# Editing a minibinder against an actinomycete response regulator

The target is a putative two-component system response regulator from Actinomycetes.

Target sequence: MEGDAPIRFCVIDDHDIVLLGLEAMAEREPDLVFAGGAATVEEGRRLVARERPDVLLLDLRLDGRNSFDLCREVRADYPEIAIVMFTAFGNEELLATAIKAGATGYALKDASTAGLPEILRAVRRDGAYFDPRIANAALMAGMGSSGPTVLSERELTIVKLVAEGADNHEIAEQVHVSTHMVKFHVGTLLRRYGARTRTELVRVLMERHLI

Starting binder: MSEEELERYKEEYEDAMEILYERAREKGLSGNEYARLLLELIDFAKKGVPPEEFLYKLEDYLRSR

Structure prediction before any mutation:
Amino acid sequence: MEGDAPIRFCVIDDHDIVLLGLEAMAEREPDLVFAGGAATVEEGRRLVARERPDVLLLDLRLDGRNSFDLCREVRADYPEIAIVMFTAFGNEELLATAIKAGATGYALKDASTAGLPEILRAVRRDGAYFDPRIANAALMAGMGSSGPTVLSERELTIVKLVAEGADNHEIAEQVHVSTHMVKFHVGTLLRRYGARTRTELVRVLMERHLI
Amino acid sequence: MSEEELERYKEEYEDAMEILYERAREKGLSGNEYARLLLELIDFAKKGVPPEEFLYKLEDYLRSR
Repeated sequence: MEGDAPIRFCVIDDHDIVLLGLEAMAEREPDLVFAGGAATVEEGRRLVARERPDVLLLDLRLDGRNSFDLCREVRADYPEIAIVMFTAFGNEELLATAIKAGATGYALKDASTAGLPEILRAVRRDGAYFDPRIANAALMAGMGSSGPTVLSERELTIVKLVAEGADNHEIAEQVHVSTHMVKFHVGTLLRRYGARTRTELVRVLMERHLI
Repeated sequence: MSEEELERYKEEYEDAMEILYERAREKGLSGNEYARLLLELIDFAKKGVPPEEFLYKLEDYLRSR
């Protein structure tokens, strides 16, 4: 029966108050075990090697530098350890860098340790946790203010066939979907580009150089 | 794009992110697999590609595993 084992976690953070707070939090949660804390990269390296936790909470800034090299090292040496960046900072670039370094979590230090037990449980349960505020912000930052500037390959094929005068049955055969799905896709494009007719849709897309 | 059109498009991407999470759980993807797919979704948004294309690609990936 291995599913109910406590979640053992370590913390690497150069702020003593964070380490003390997380230890105190774990004492109140019977399914959490604080396996240790470290304040430097070197101490952290030794801690991870010794304790082999289920989860490593890793502060983004250690020793005046980012901790991504340590993240990569732990990921390479201990692939079974789930690494969660635990930091006051978050943006799309930092999220992407953390994931590429091998982190499977990104959590903000934003109020208290009250939410951290659920984050640790989510990581045990799902293998990952990404703070929705950071994930959504990264997604929205990518979109910009202009919205989409390209059609998908399927959308492009459909619109070109519409422009050639194909009916929905002819389009469905060529793109290998039902005529119902063709109507759905055309309807979606009409709404997205504010067009009332297929002819207007084609005109708008041509004017915008999207076809 | 109007403010309303941009808002609807944002909702489409938010829905896609939730679908990614649900499908990853259902299929038992590793945390690293889920994380890489999340980056791909964000990359689709940066390129202005409709989120439906990410979802089709996701289902193809899940089917081929």

Every structure and every effect on binding described here is a computational prediction, not a measurement.

## Round 1: Ile42 to Leu

The starting binder is our first template, the design that receives each edit. Its Ile42, in helix 2, rests against target Ala138 and Leu139. With Leu here, the binder is expected to bind less avidly, so Ile stays. The variant has no reliable pose from which to read contacts. Since the two side chains are equal in size, shape may matter.

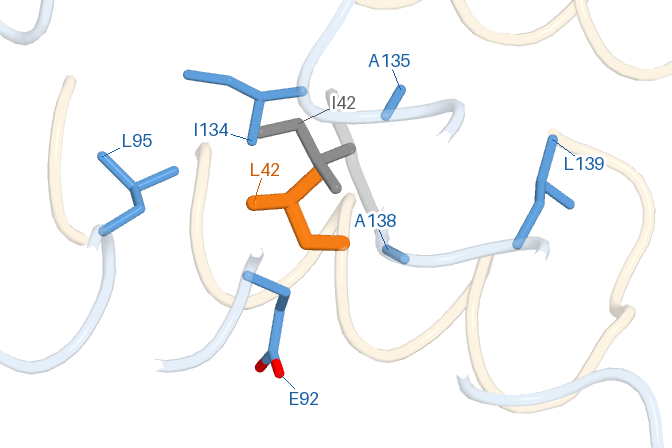
Ile42 to Leu, with the old side chain gray, the new one orange and target residues, including Ala138 and Leu139, blue. Dashes in these pictures mark polar contacts in a single prediction; a bond that most other predictions lack is treated as absent in the text.

## Round 2: Ala45 to Leu

Ala45, in binder helix 2, only grazes target Leu139, Gly142 and Met143. The predicted effect of Leu is to reduce binding, and the edit is dropped. No trustworthy pose emerges, but there may be too little room for a larger side chain.

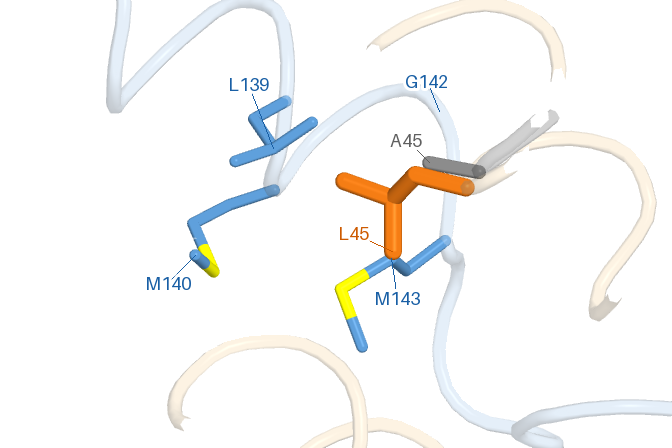
Ala45 to Leu, overlaid on the template's pose beside target Leu139, Gly142 and Met143.

## Round 3: Arg25 to Val

Arg25, in binder helix 1, forms a salt bridge with target Asp126 while lying near the like-charged target Arg125. Given Val instead, the binder is predicted to bind less strongly, so Arg remains. The new contacts are uncertain, but Val cannot form a salt bridge, and that loss plausibly outweighs any relief from repulsion.

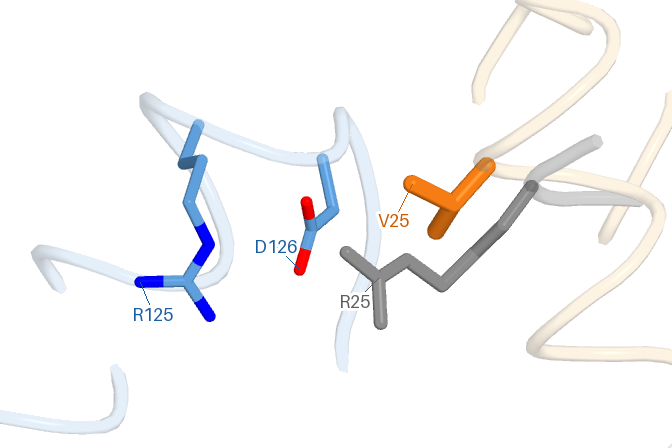
Arg25 to Val, with target Arg125 and Asp126.

## Round 4: Glu53 to Trp

Glu53, in binder helix 3, pairs with target Arg154. According to the prediction, Trp makes the binder worse at holding the target, and the template stands. The variant cannot be placed with confidence. Trading a charge pair for a bulky neutral ring is one possible cause.

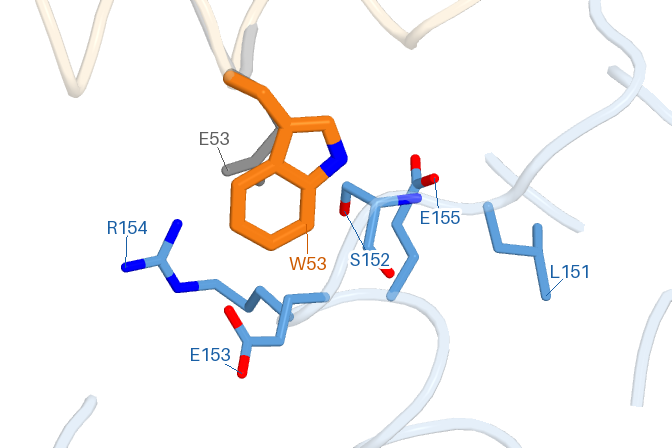
Glu53 to Trp, overlaid on the template's pose near target Ser152, Arg154 and Glu155.

## Round 5: Ala45 to Val

This edit returns to binder Ala45 and its faint contact with target Leu139, Gly142 and Met143. From what the model says, Val likely diminishes binding, so Ala is kept. Again there is no dependable pose. With both Val and Leu faring worse, this position seems to prefer a small residue.

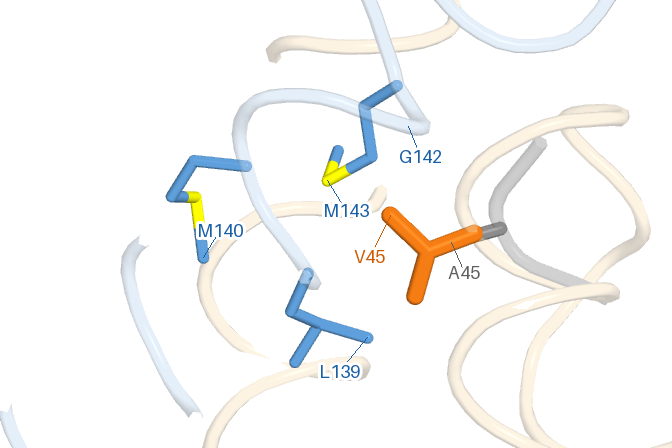
Ala45 to Val, overlaid on the template's pose beside target Leu139, Gly142 and Met143.

## Round 6: Tyr13 to Arg

Tyr13, in binder helix 1, lies against target Leu139 and Met143. The Arg variant is expected to bind less avidly than the template and is set aside. Its placement is unresolved, but a charged group probably suits these greasy neighbours less well than an aromatic ring does.

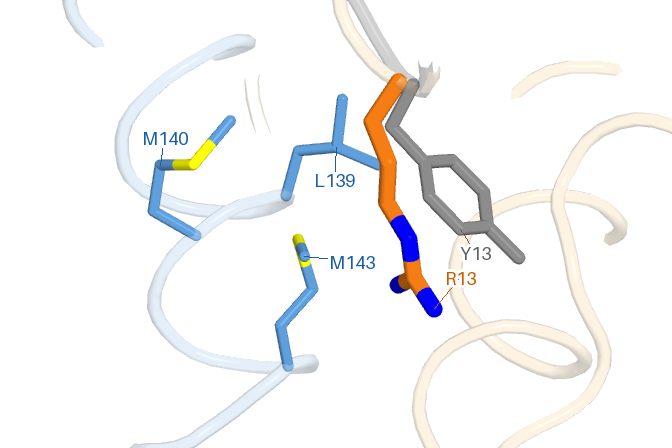
Tyr13 to Arg, overlaid on the template's pose with target Leu139, Met140 and Met143.

## Round 7: Asn32 to Gln

Asn32, in binder helix 2, hydrogen-bonds to target Arg75 and touches target Thr104. What Gln does to predicted binding is improve it greatly, and this variant becomes the template.

Gln32 lies against both of those residues and hydrogen-bonds to the backbone of target Gly102. Its extra methylene probably lets the amide reach this new partner. Elsewhere, binder Lys46 loses a salt bridge to target Glu92.

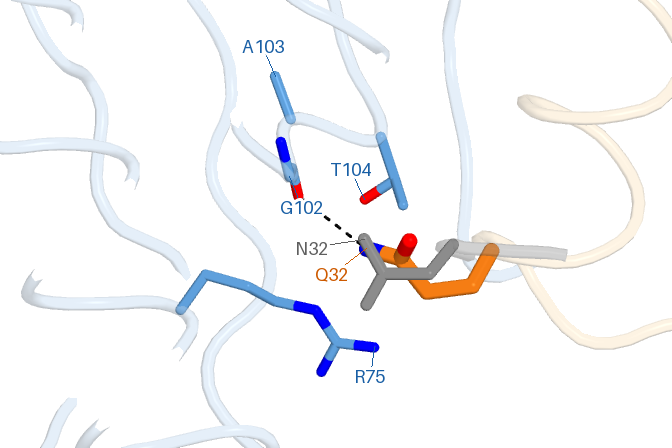
Asn32 to Gln, with target Arg75, Gly102, Ala103 and Thr104.

## Round 8: Lys57 to Ser

Lys57, in binder helix 3, has no lasting contact with the target. Edited to Ser, the binder is predicted to bind more strongly, and Ser57 joins Gln32 in the template.

The pose shifts, with Ser57 meeting target Phe184 and hydrogen-bonding to target Thr188 and Arg191. A short hydroxyl side chain may permit a close approach that a long, positive Lys would hinder beside that arginine. Target Met143 also exchanges binder Tyr9 for Leu6 as a partner.

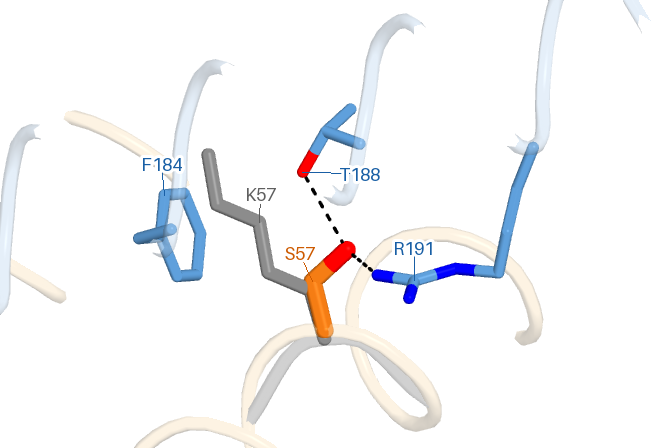
Lys57 to Ser, with the old binder overlaid on the new pose near target Phe184, Thr188 and Arg191.

## Round 9: Tyr61 to Arg

In the current template, Tyr61 of helix 3 nestles against target His180, Met181 and Phe184. The prediction makes the Arg variant far worse at holding the target, so Tyr stays. Arg61 finds no steady partner, the pose moves, and binder Arg36 leaves target Met181. The aromatic ring may be anchoring the binder on this target helix.

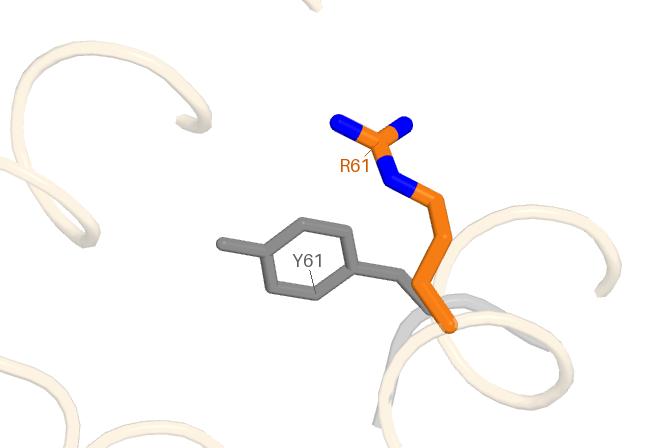
Tyr61 to Arg, with the old binder overlaid on the new pose and no target residue close enough to draw.

## Round 10: Ala35 to Leu

Ala35, in binder helix 2, sits against target Ile99 and Phe130. By the model's account, Leu likely diminishes binding sharply, and it is not kept.

Leu35 retains both neighbours and adds target Thr104 and Ala128. Some contacts form elsewhere, but binder Tyr21, Gln32 and Tyr34 lose their packing against target Asp126, Arg75 and Ala128, respectively. The added bulk may disturb a snug fit: touching more residues need not mean fitting better.

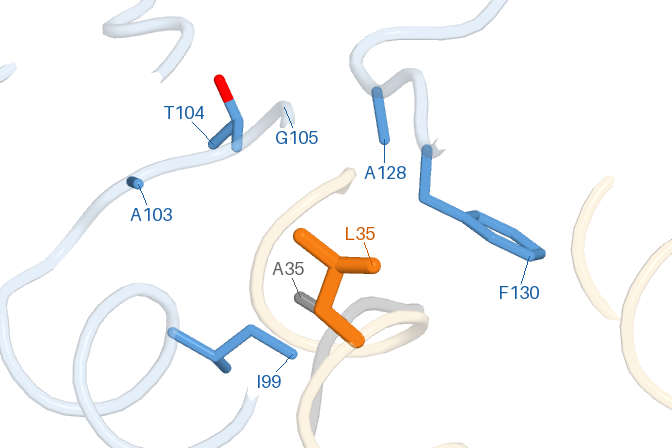
Ala35 to Leu, with target Ile99, Thr104, Ala128 and Phe130.

## Round 11: Ile42 to Met

Binder Ile42 now leans on target Leu139. The Met variant is expected to bind more avidly than the template, and Met42 is carried forward.

It contacts target Leu95 and Ala96 instead. A long, unbranched, flexible chain may reach this hydrophobic patch more easily than Ile or Leu can, although Leu was tried on an earlier template.

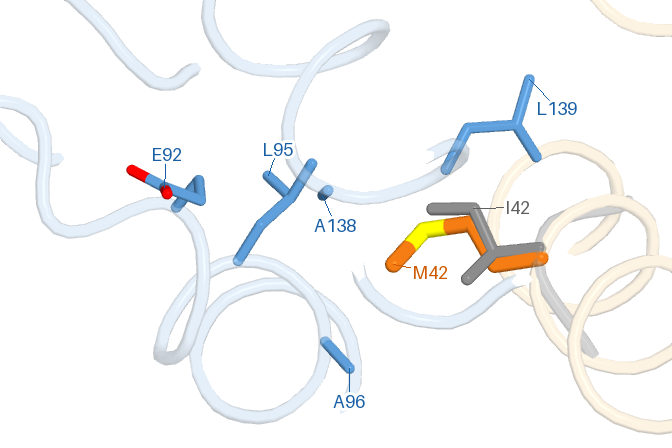
Ile42 to Met, with target Leu95, Ala96 and Leu139.

## Round 12: Glu14 to Val

Glu14, in binder helix 1, touches target Asn136 and Met140 and hydrogen-bonds to the former. Val does essentially nothing to predicted binding, and the template keeps Glu. Val14 only brushes the same two residues, which suggests that the hydrogen bond adds little, perhaps because water can replace it.

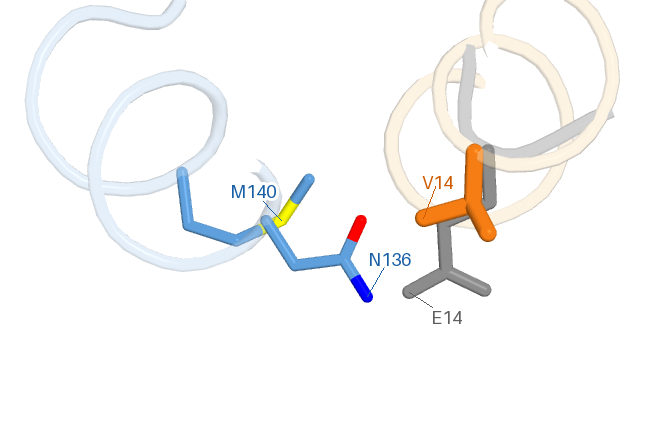
Glu14 to Val, with target Asn136 and Met140.

## Round 13: Tyr61 to Gln

This edit puts a neutral amide in place of binder Tyr61, which contacts target His180, Met181 and Phe184. So edited, the binder is predicted to bind far less strongly, and Tyr remains.

Gln61 makes no persistent contact, the pose shifts, and binder Leu37 parts from target Phe184. Since charged Arg and neutral Gln both fare badly, losing the ring is the likely common cause.

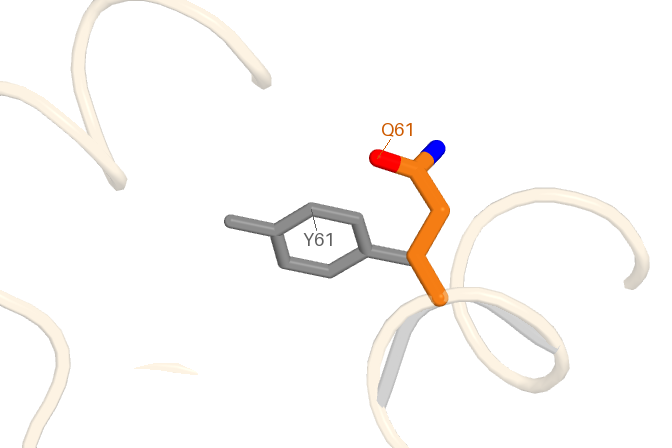
Tyr61 to Gln, with the old binder overlaid on the new pose and no target residue near enough to show.

## Round 14: Val49 to Tyr

Val49, in the loop between binder helices 2 and 3, touches target Pro148. According to the prediction, Tyr weakens the binder's hold, so Val stays.

Tyr49 hydrogen-bonds to target Glu155 and Arg192 and lies against target Phe184, His185 and Thr188. Among other rearrangements, binder Leu37 loses target Phe184, and binder Arg36 and Glu40 lose target Met181. The ring may win its contacts at the expense of more useful ones.

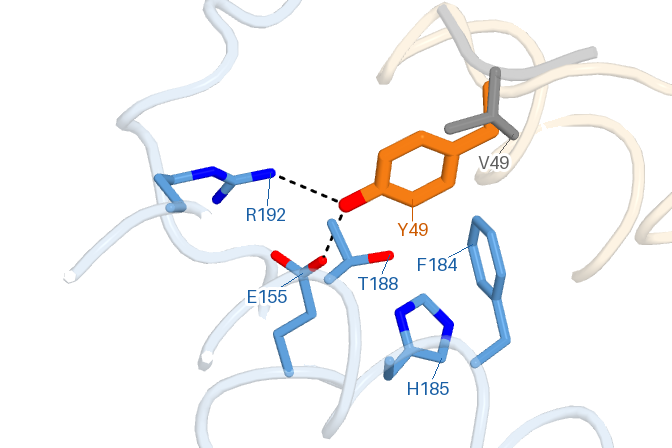
Val49 to Tyr, with the old binder overlaid on the new pose near target Glu155, Phe184 and Arg192.

## Round 15: Ser30 to Thr

Ser30 occupies a binder loop and has no regular target partner. From what the model says, Thr likely has little or no effect on binding, and the template is unchanged. Thr30 also lacks a partner, which probably explains the indifference.

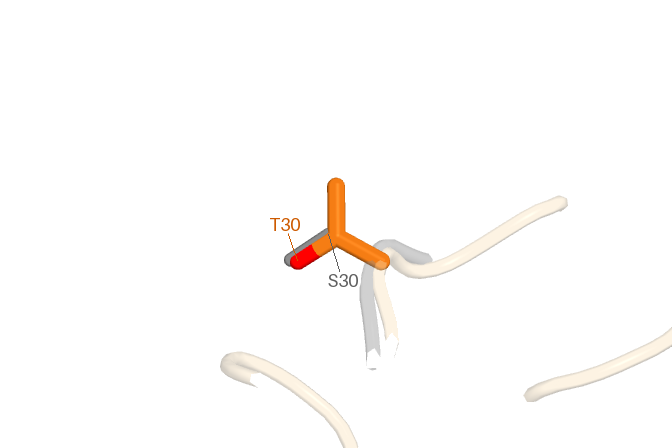
Ser30 to Thr, with no target residue close enough to draw.

## Round 16: Tyr56 to Glu

Tyr56, in binder helix 3, rests on target Arg191. The Glu variant is expected to bind about as avidly as the template, which keeps Tyr. Despite its opposite charge, Glu56 scarcely reaches that arginine. The contact appears to be dispensable.

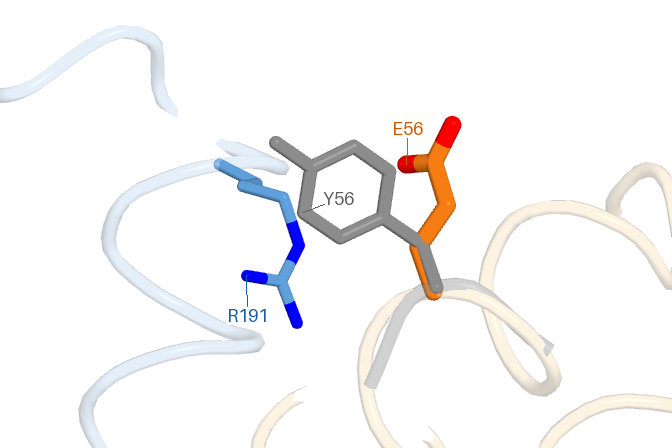
Tyr56 to Glu, with target Arg191.

## The final design and what the target wants

The best design comes from round 11 and combines Asn32 to Gln, Lys57 to Ser and Ile42 to Met. It is predicted to bind far better than the start, with a confidently modelled interface.

Final binder: MSEEELERYKEEYEDAMEILYERAREKGLSGQEYARLLLELMDFAKKGVPPEEFLYSLEDYLRSR

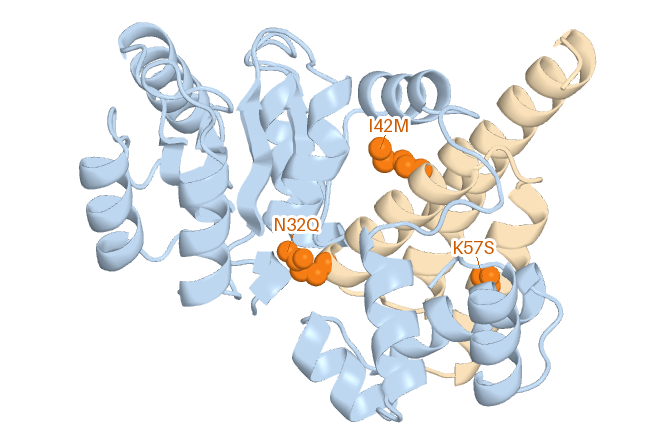
The final complex, with the target pale blue, the binder pale orange and side chains that differ from the start as orange spheres.

In binder helix 2, the predictions favor Gln32 reaching the backbone of target Gly102, and flexible, hydrophobic Met42 against target Leu95 and Ala96. In helix 3, they favor small, polar Ser57 beside target Thr188 and Arg191, and aromatic Tyr61 against target His180, Met181 and Phe184. On evidence from the starting design alone, they also favor aromatic binder Tyr13 on target Leu139 and Met143, positive binder Arg25 opposite target Asp126, and Glu over Trp at binder position 53.

The predictions argue against enlarging binder Ala35, Ala45 or Val49, and against replacing the rings at 13 or 61 with flexible polar chains. Binder positions 14, 30 and 56 tolerate the edits tried but gain nothing from them.